The target is a type II toxin-antitoxin system RelE/ParE family toxin from Bacillota.

Target sequence: MQKYRIVITDLAEADLRDIANYIANELLEPTTARKMITRIAEATFQLEQMPFRNGLVRDERLAANGIRHILVDSYIVFYVISEKEETVTIIRILYGKRQWSSLL

Starting antibody Fv, numbered sequentially along each chain: VH: QVELVQSGAEVKKPGESLKISCKGSGYTFTKYNIGWVRQAPGKGLEWMGIINPKNSLTRYSPSFQGQVTISADKSISTAYLQWSSLKASDTAMYYCARGETRFPFDHFDYWGQGTLVTVSS VL: DIALTQPASVSGSPGQSITISCTGTSSNIGGNEFVSWYQQHPGKAPKLMIYEVDDRPSGVSNRFSGSKSGNTASLTISGLQAEDEADYYCSSIDNSRGGSVFGGGTKLTVL

All structures and binding outcomes here are computational estimates, and none has been measured.

Problem: What does heavy-chain D106H, in CDR-H3, do to the starting design?

Solution: The mutant is predicted to bind better and becomes the baseline. Both side chains rest against target Leu27, so the contacts leave the gain unexplained. Removing a negative charge near target Glu26 may help.

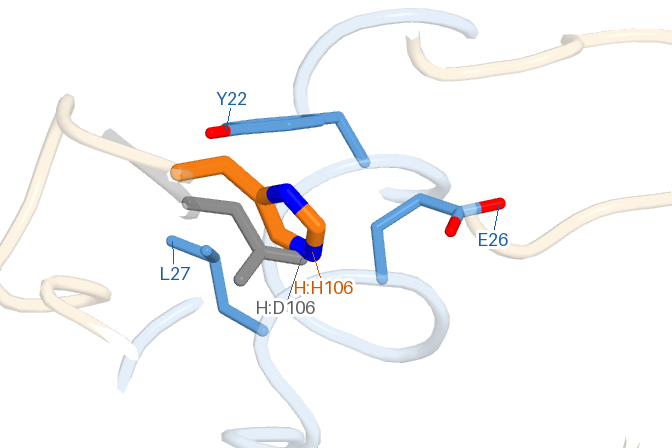
Heavy-chain D106H, with the old side chain gray, the new one orange, and target Tyr22, Glu26 and Leu27 blue. These views use one predicted model apiece and draw its polar contacts as dashes; only those that persist from model to model count as bonds in the text.

Problem: How do light-chain G31R, E33I and I93Y fare together?

Solution: They score below the baseline. Arg31 forms a salt bridge with target Asp18, Ile33 adds contact with target Lys97, and Tyr93 hydrogen-bonds to the target Tyr22 backbone. However, light-chain Phe34 leaves target Tyr95, and light-chain Gly99 loses its backbone hydrogen bond to target Glu26. These losses may outweigh the additions.

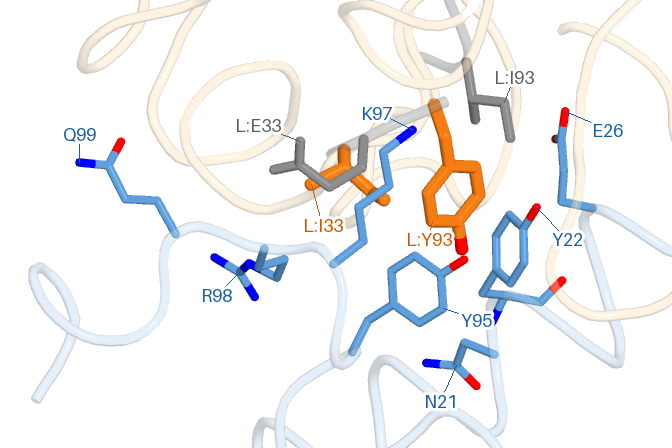
Light-chain E33I and I93Y with target Tyr22, Glu26, Tyr95, Lys97 and Arg98.

Problem: What follows from heavy-chain N52M with light-chain I93H?

Solution: Predicted affinity is far lower, and the complex cannot be placed reliably. In the baseline, Asn52 hydrogen-bonds to target Glu29 and the target Leu28 backbone, while Ile93 touches target Glu26. Methionine cannot reproduce those bonds, though either edit could be responsible.

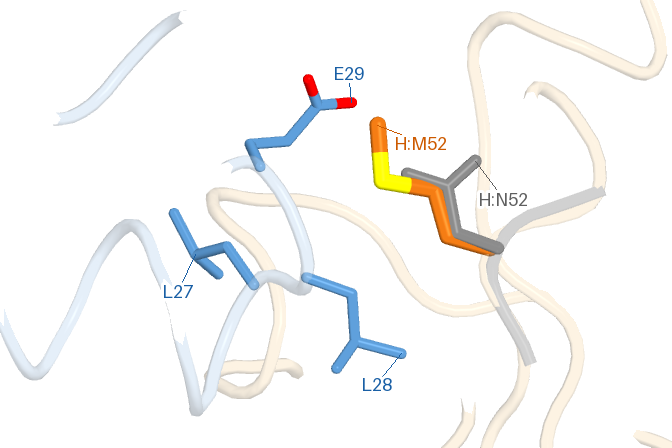
Heavy-chain N52M laid onto the baseline pose, beside target Leu27, Leu28 and Glu29.

Problem: What happens with light-chain E33N and D55E?

Solution: The calculation strongly disfavors them. Glu33 lies against target Tyr95 and Arg98, whereas the shorter Asn33 only grazes the arginine. Glu55 keeps the charge of Asp55 but loses its salt bridge to target Lys97, suggesting that geometry matters alongside charge.

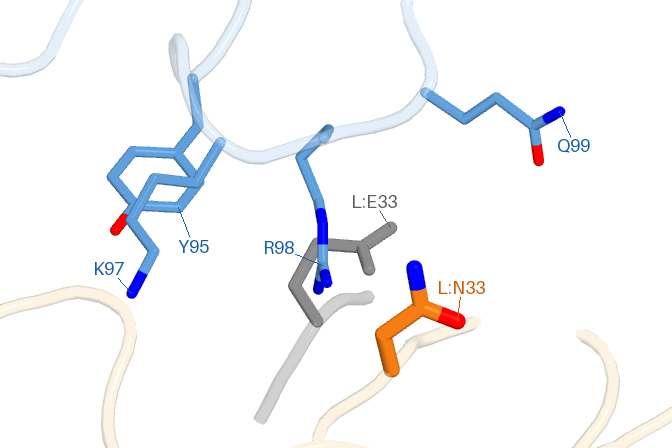
Light-chain E33N with target Tyr95, Lys97 and Arg98.

Problem: How does the baseline respond to heavy-chain I51L, R59E and F105Y?

Solution: The mutant is far less likely to bind, by the model, and has no dependable binding geometry. All three original residues touch the target only lightly, so contacts explain little. Reversing the charge at position 59 might repel target Glu26.

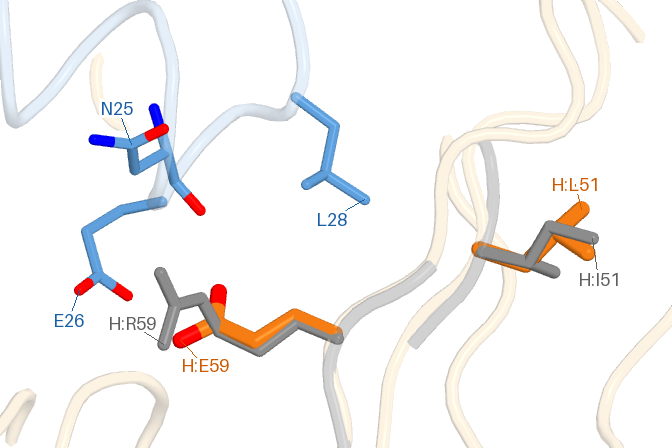
Heavy-chain R59E and I51L laid onto the baseline pose, near target Asn25, Glu26 and Leu28.

Problem: Do light-chain D54W and I93V help or hurt?

Solution: The pair is predicted to bind worse. Tryptophan gives up the Asp54 salt bridge to target Lys97, and light-chain Glu52 loses its backbone hydrogen bond to that lysine. The smaller Val93 also loses contact with target Glu26, so both sites may contribute.

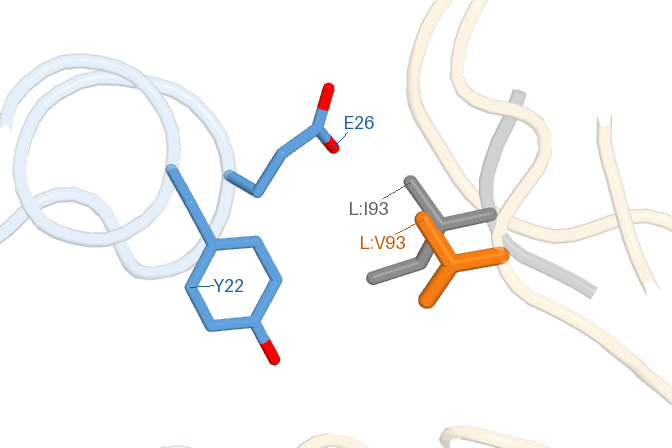
Light-chain I93V with target Tyr22 and Glu26.

Problem: What does heavy-chain N33F do in CDR-H1?

Solution: It scores far below the baseline, leaving the bound arrangement uncertain. Asn33 hydrogen-bonds to the backbone of target Leu27. A phenyl ring cannot supply that bond and may crowd the site.

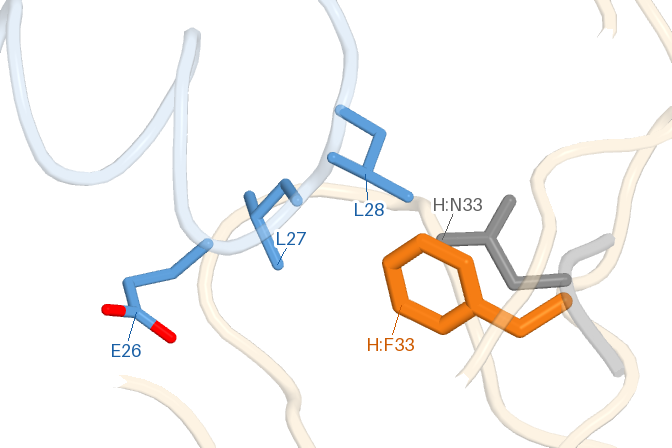
Heavy-chain N33F with target Glu26, Leu27 and Leu28.

Problem: What comes of heavy-chain F103L and F105R in CDR-H3?

Solution: Predicted affinity is higher, and both edits join the baseline. Leu103 keeps the phenylalanine's contact with target Ile23 and trades target Met36, Asp73 and Tyr75 for Thr32. Position 105 only brushes target Tyr22 and Leu27, before and after. Leucine may fit this largely nonpolar patch more comfortably, but the contacts do not reveal which edit helps.

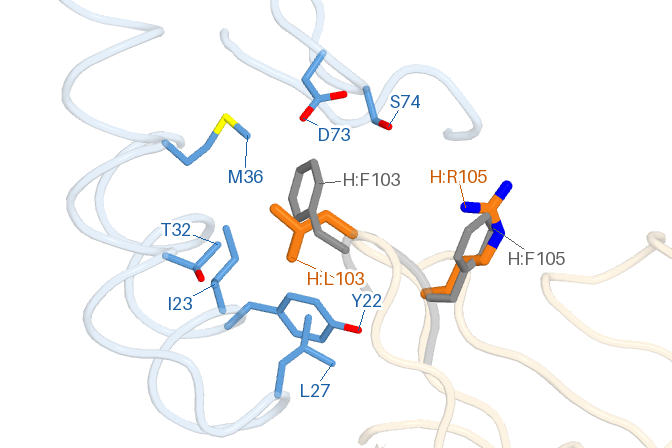
Heavy-chain F103L and F105R with target Tyr22, Ile23, Leu27, Thr32 and Met36.

Problem: How do heavy-chain L57V and L103Q compare with this baseline?

Solution: The mutant is predicted to bind much worse. Val57 retains target Leu28 but no longer reaches Pro30. Gln103 stays against target Ile23 and hydrogen-bonds to target Asp73, which may not repay burying a polar amide. Heavy-chain Arg59 also loses a salt bridge with target Glu26.

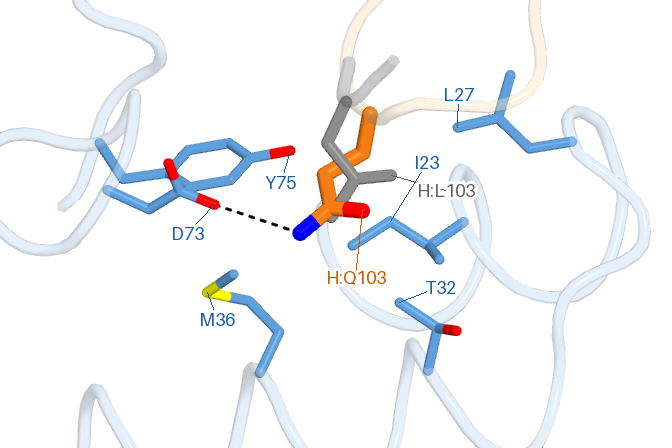
Heavy-chain L103Q with target Ile23, Thr32 and Asp73.

Problem: What is the effect of heavy-chain I50V and N55S in CDR-H2?

Solution: They are disfavored by the calculation. Ser55 preserves the asparagine's hydrogen bond to the target Leu28 backbone, and position 50 still only skims that leucine. The contacts offer no clear cause.

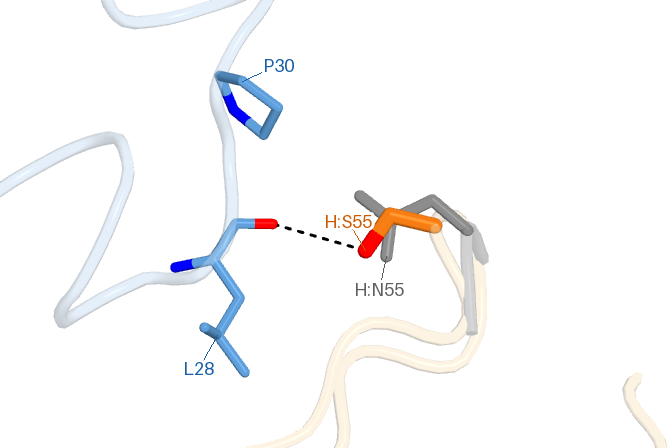
Heavy-chain N55S with target Leu28 and Pro30.

Problem: Where do light-chain E33Y and F34N, in CDR-L1, leave the design?

Solution: It scores below the baseline. Tyr33 adds target Lys97 to its contacts with Tyr95 and Arg98. Asn34 hydrogen-bonds to target Tyr22 but gives up the phenylalanine's packing against target Tyr22 and Tyr95, plausibly a poor exchange on an aromatic surface.

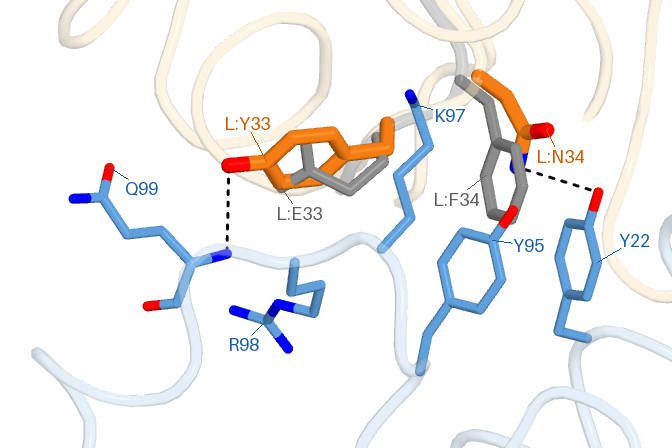
Light-chain E33Y and F34N with target Tyr22, Tyr95, Lys97 and Arg98.

Problem: What if light-chain E33Y is paired with heavy-chain H106N?

Solution: Predicted affinity is lower. Asn106 scarcely reaches target Leu27, where the histidine rests. Tyr33 keeps target Tyr95 and Arg98, but light-chain Phe34 loses that tyrosine, and light-chain Glu52 loses its backbone hydrogen bond to target Lys97. Neither edit can be blamed alone.

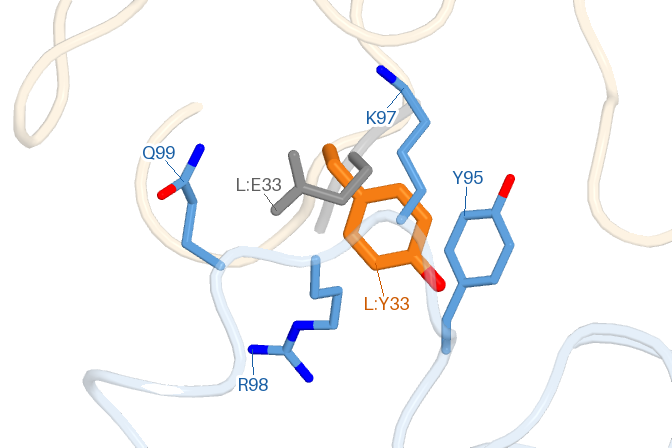
Light-chain E33Y with target Tyr95, Lys97 and Arg98.

Problem: What does light-chain I93V, in CDR-L3, do by itself?

Solution: By the model, this mutant is less likely to bind. Valine keeps the isoleucine's contact with target Glu26 and adds target Tyr22, so the contacts do not account for the decline.

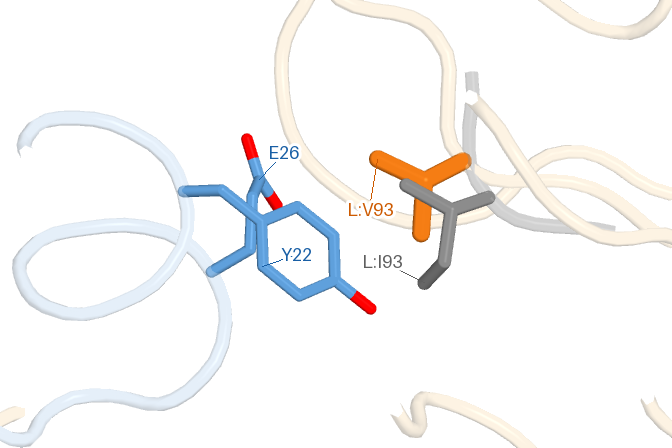
Light-chain I93V beside target Tyr22 and Glu26.

Problem: How do heavy-chain Y32H and G99R fare with light-chain I93V?

Solution: The calculation favors the mutant, and all three edits enter the baseline. Where glycine makes no lasting contact, Arg99 lies against target Leu27 and hydrogen-bonds to the backbones of target Glu26 and Leu27. Arginine suits the exposed carbonyls typical of such a helix end. Position 32 stays off the target, and Val93 still touches target Glu26. Since I93V alone is disfavored, G99R is a plausible contributor, though its effect is not separated from the others.

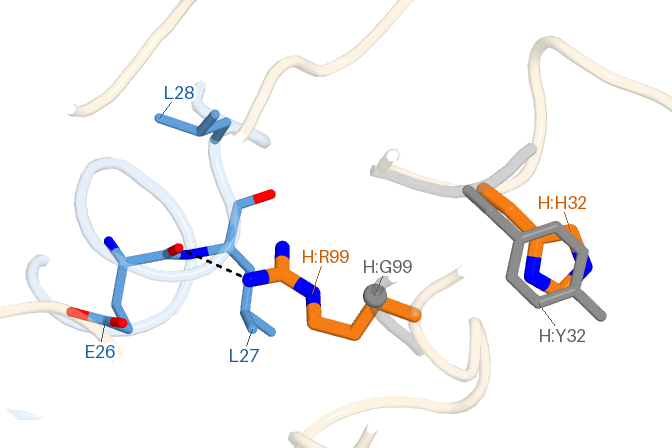
Heavy-chain G99R and Y32H with target Glu26, Leu27 and Leu28.

Problem: What results from heavy-chain R59L and P104M with light-chain F34V?

Solution: Predicted affinity is much lower. Leu59 forfeits a salt bridge to target Glu26 and a hydrogen bond to the target Asn25 backbone. Met104 reaches additional surface at target Ile23 and Leu27 but loses the proline's backbone hydrogen bond to target Tyr22. Val34 largely withdraws from target Tyr22 and Tyr95. The extra packing apparently cannot compensate.

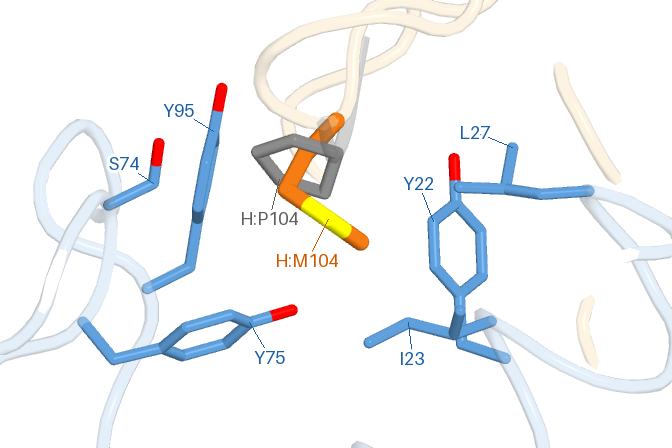
Heavy-chain P104M with target Tyr22, Ile23, Leu27, Tyr75 and Tyr95.

Problem: How does heavy-chain L103E affect the prediction?

Solution: The mutant scores far below the baseline. Glu103 keeps target Ile23 and hydrogen-bonds to target Tyr75, but the backbone hydrogen bond to target Ser74 disappears. Heavy-chain His106 also loses its hydrogen bond to target Glu26. Burying a charge beside target Ile23 and Leu27 is probably costly.

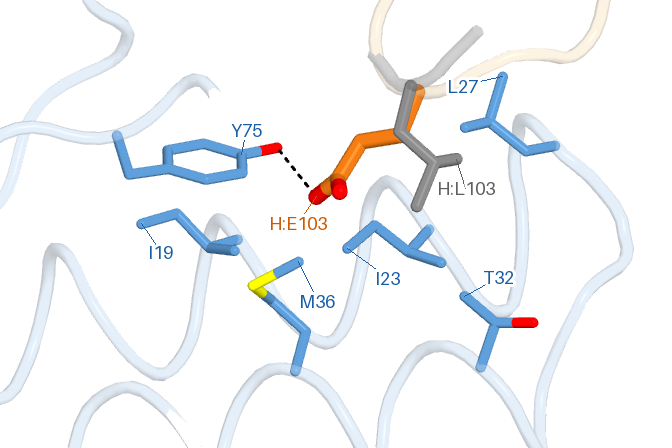
Heavy-chain L103E with target Ile23, Leu27, Met36 and Tyr75.

Problem: What about heavy-chain L103A with light-chain F34G?

Solution: This mutant is predicted to bind worse. Ala103 still touches target Ile23 but lacks the backbone hydrogen bond to target Ser74, while Gly34 has no side chain to offer target Tyr22 and Tyr95. Both edits may leave space unfilled.

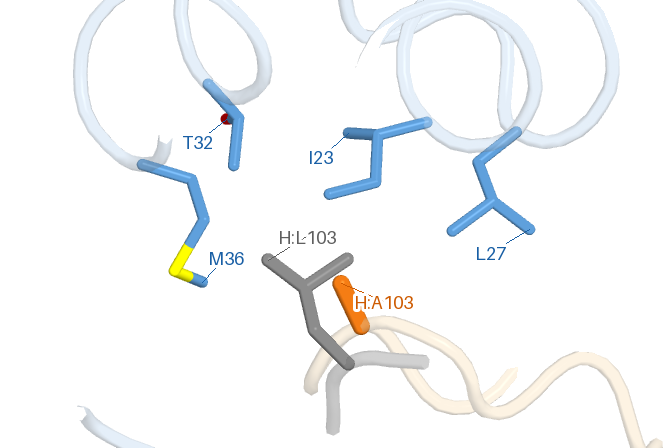
Heavy-chain L103A with target Ile23, Leu27, Thr32 and Met36.

The best design carries heavy-chain Y32H, G99R, F103L, F105R and D106H with light-chain I93V. It is predicted to bind far better than the start, and its interface is modelled with confidence.

Final sequence: VH: QVELVQSGAEVKKPGESLKISCKGSGYTFTKHNIGWVRQAPGKGLEWMGIINPKNSLTRYSPSFQGQVTISADKSISTAYLQWSSLKASDTAMYYCARRETRLPRHHFDYWGQGTLVTVSS VL: DIALTQPASVSGSPGQSITISCTGTSSNIGGNEFVSWYQQHPGKAPKLMIYEVDDRPSGVSNRFSGSKSGNTASLTISGLQAEDEADYYCSSVDNSRGGSVFGGGTKLTVL

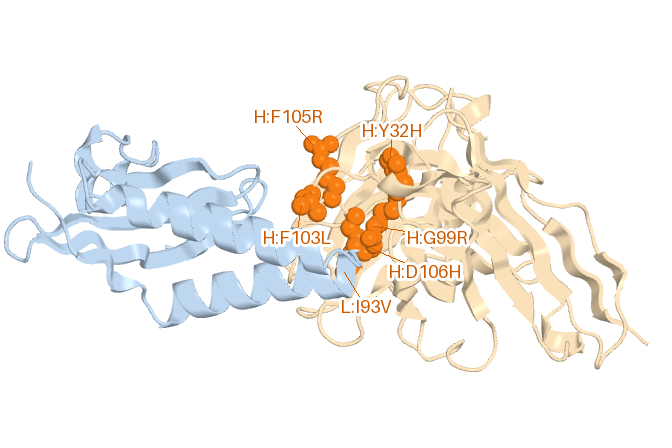
The final complex, with the target pale blue, the binder pale orange, and side chains that differ from the start as orange spheres.

The predictions favor hydrogen-bond donors around the target's helix end and loop from Asn25 to Glu29. Heavy-chain Asn33, Asn52, Asn55, Arg59 and Arg99 engage its backbone, while heavy-chain Lys54, Arg59 and His106 meet its glutamates. Target Ile23, Tyr22, Tyr75 and Tyr95 appear to prefer nonpolar partners, supplied by heavy-chain Leu103 and Pro104 and the ring of light-chain Phe34. Target Lys97 and Arg98 pair with acids: light-chain Asp54, Asp55 and Glu33.

Single edits argue most clearly against a bulky ring at heavy-chain 33 and an acid at heavy-chain 103, and valine at light-chain 93 is disfavored alone despite being carried forward. Combined edits suggest, less directly, avoiding changes that remove the light-chain ring at 34 or break the salt bridges, even when they add contacts elsewhere.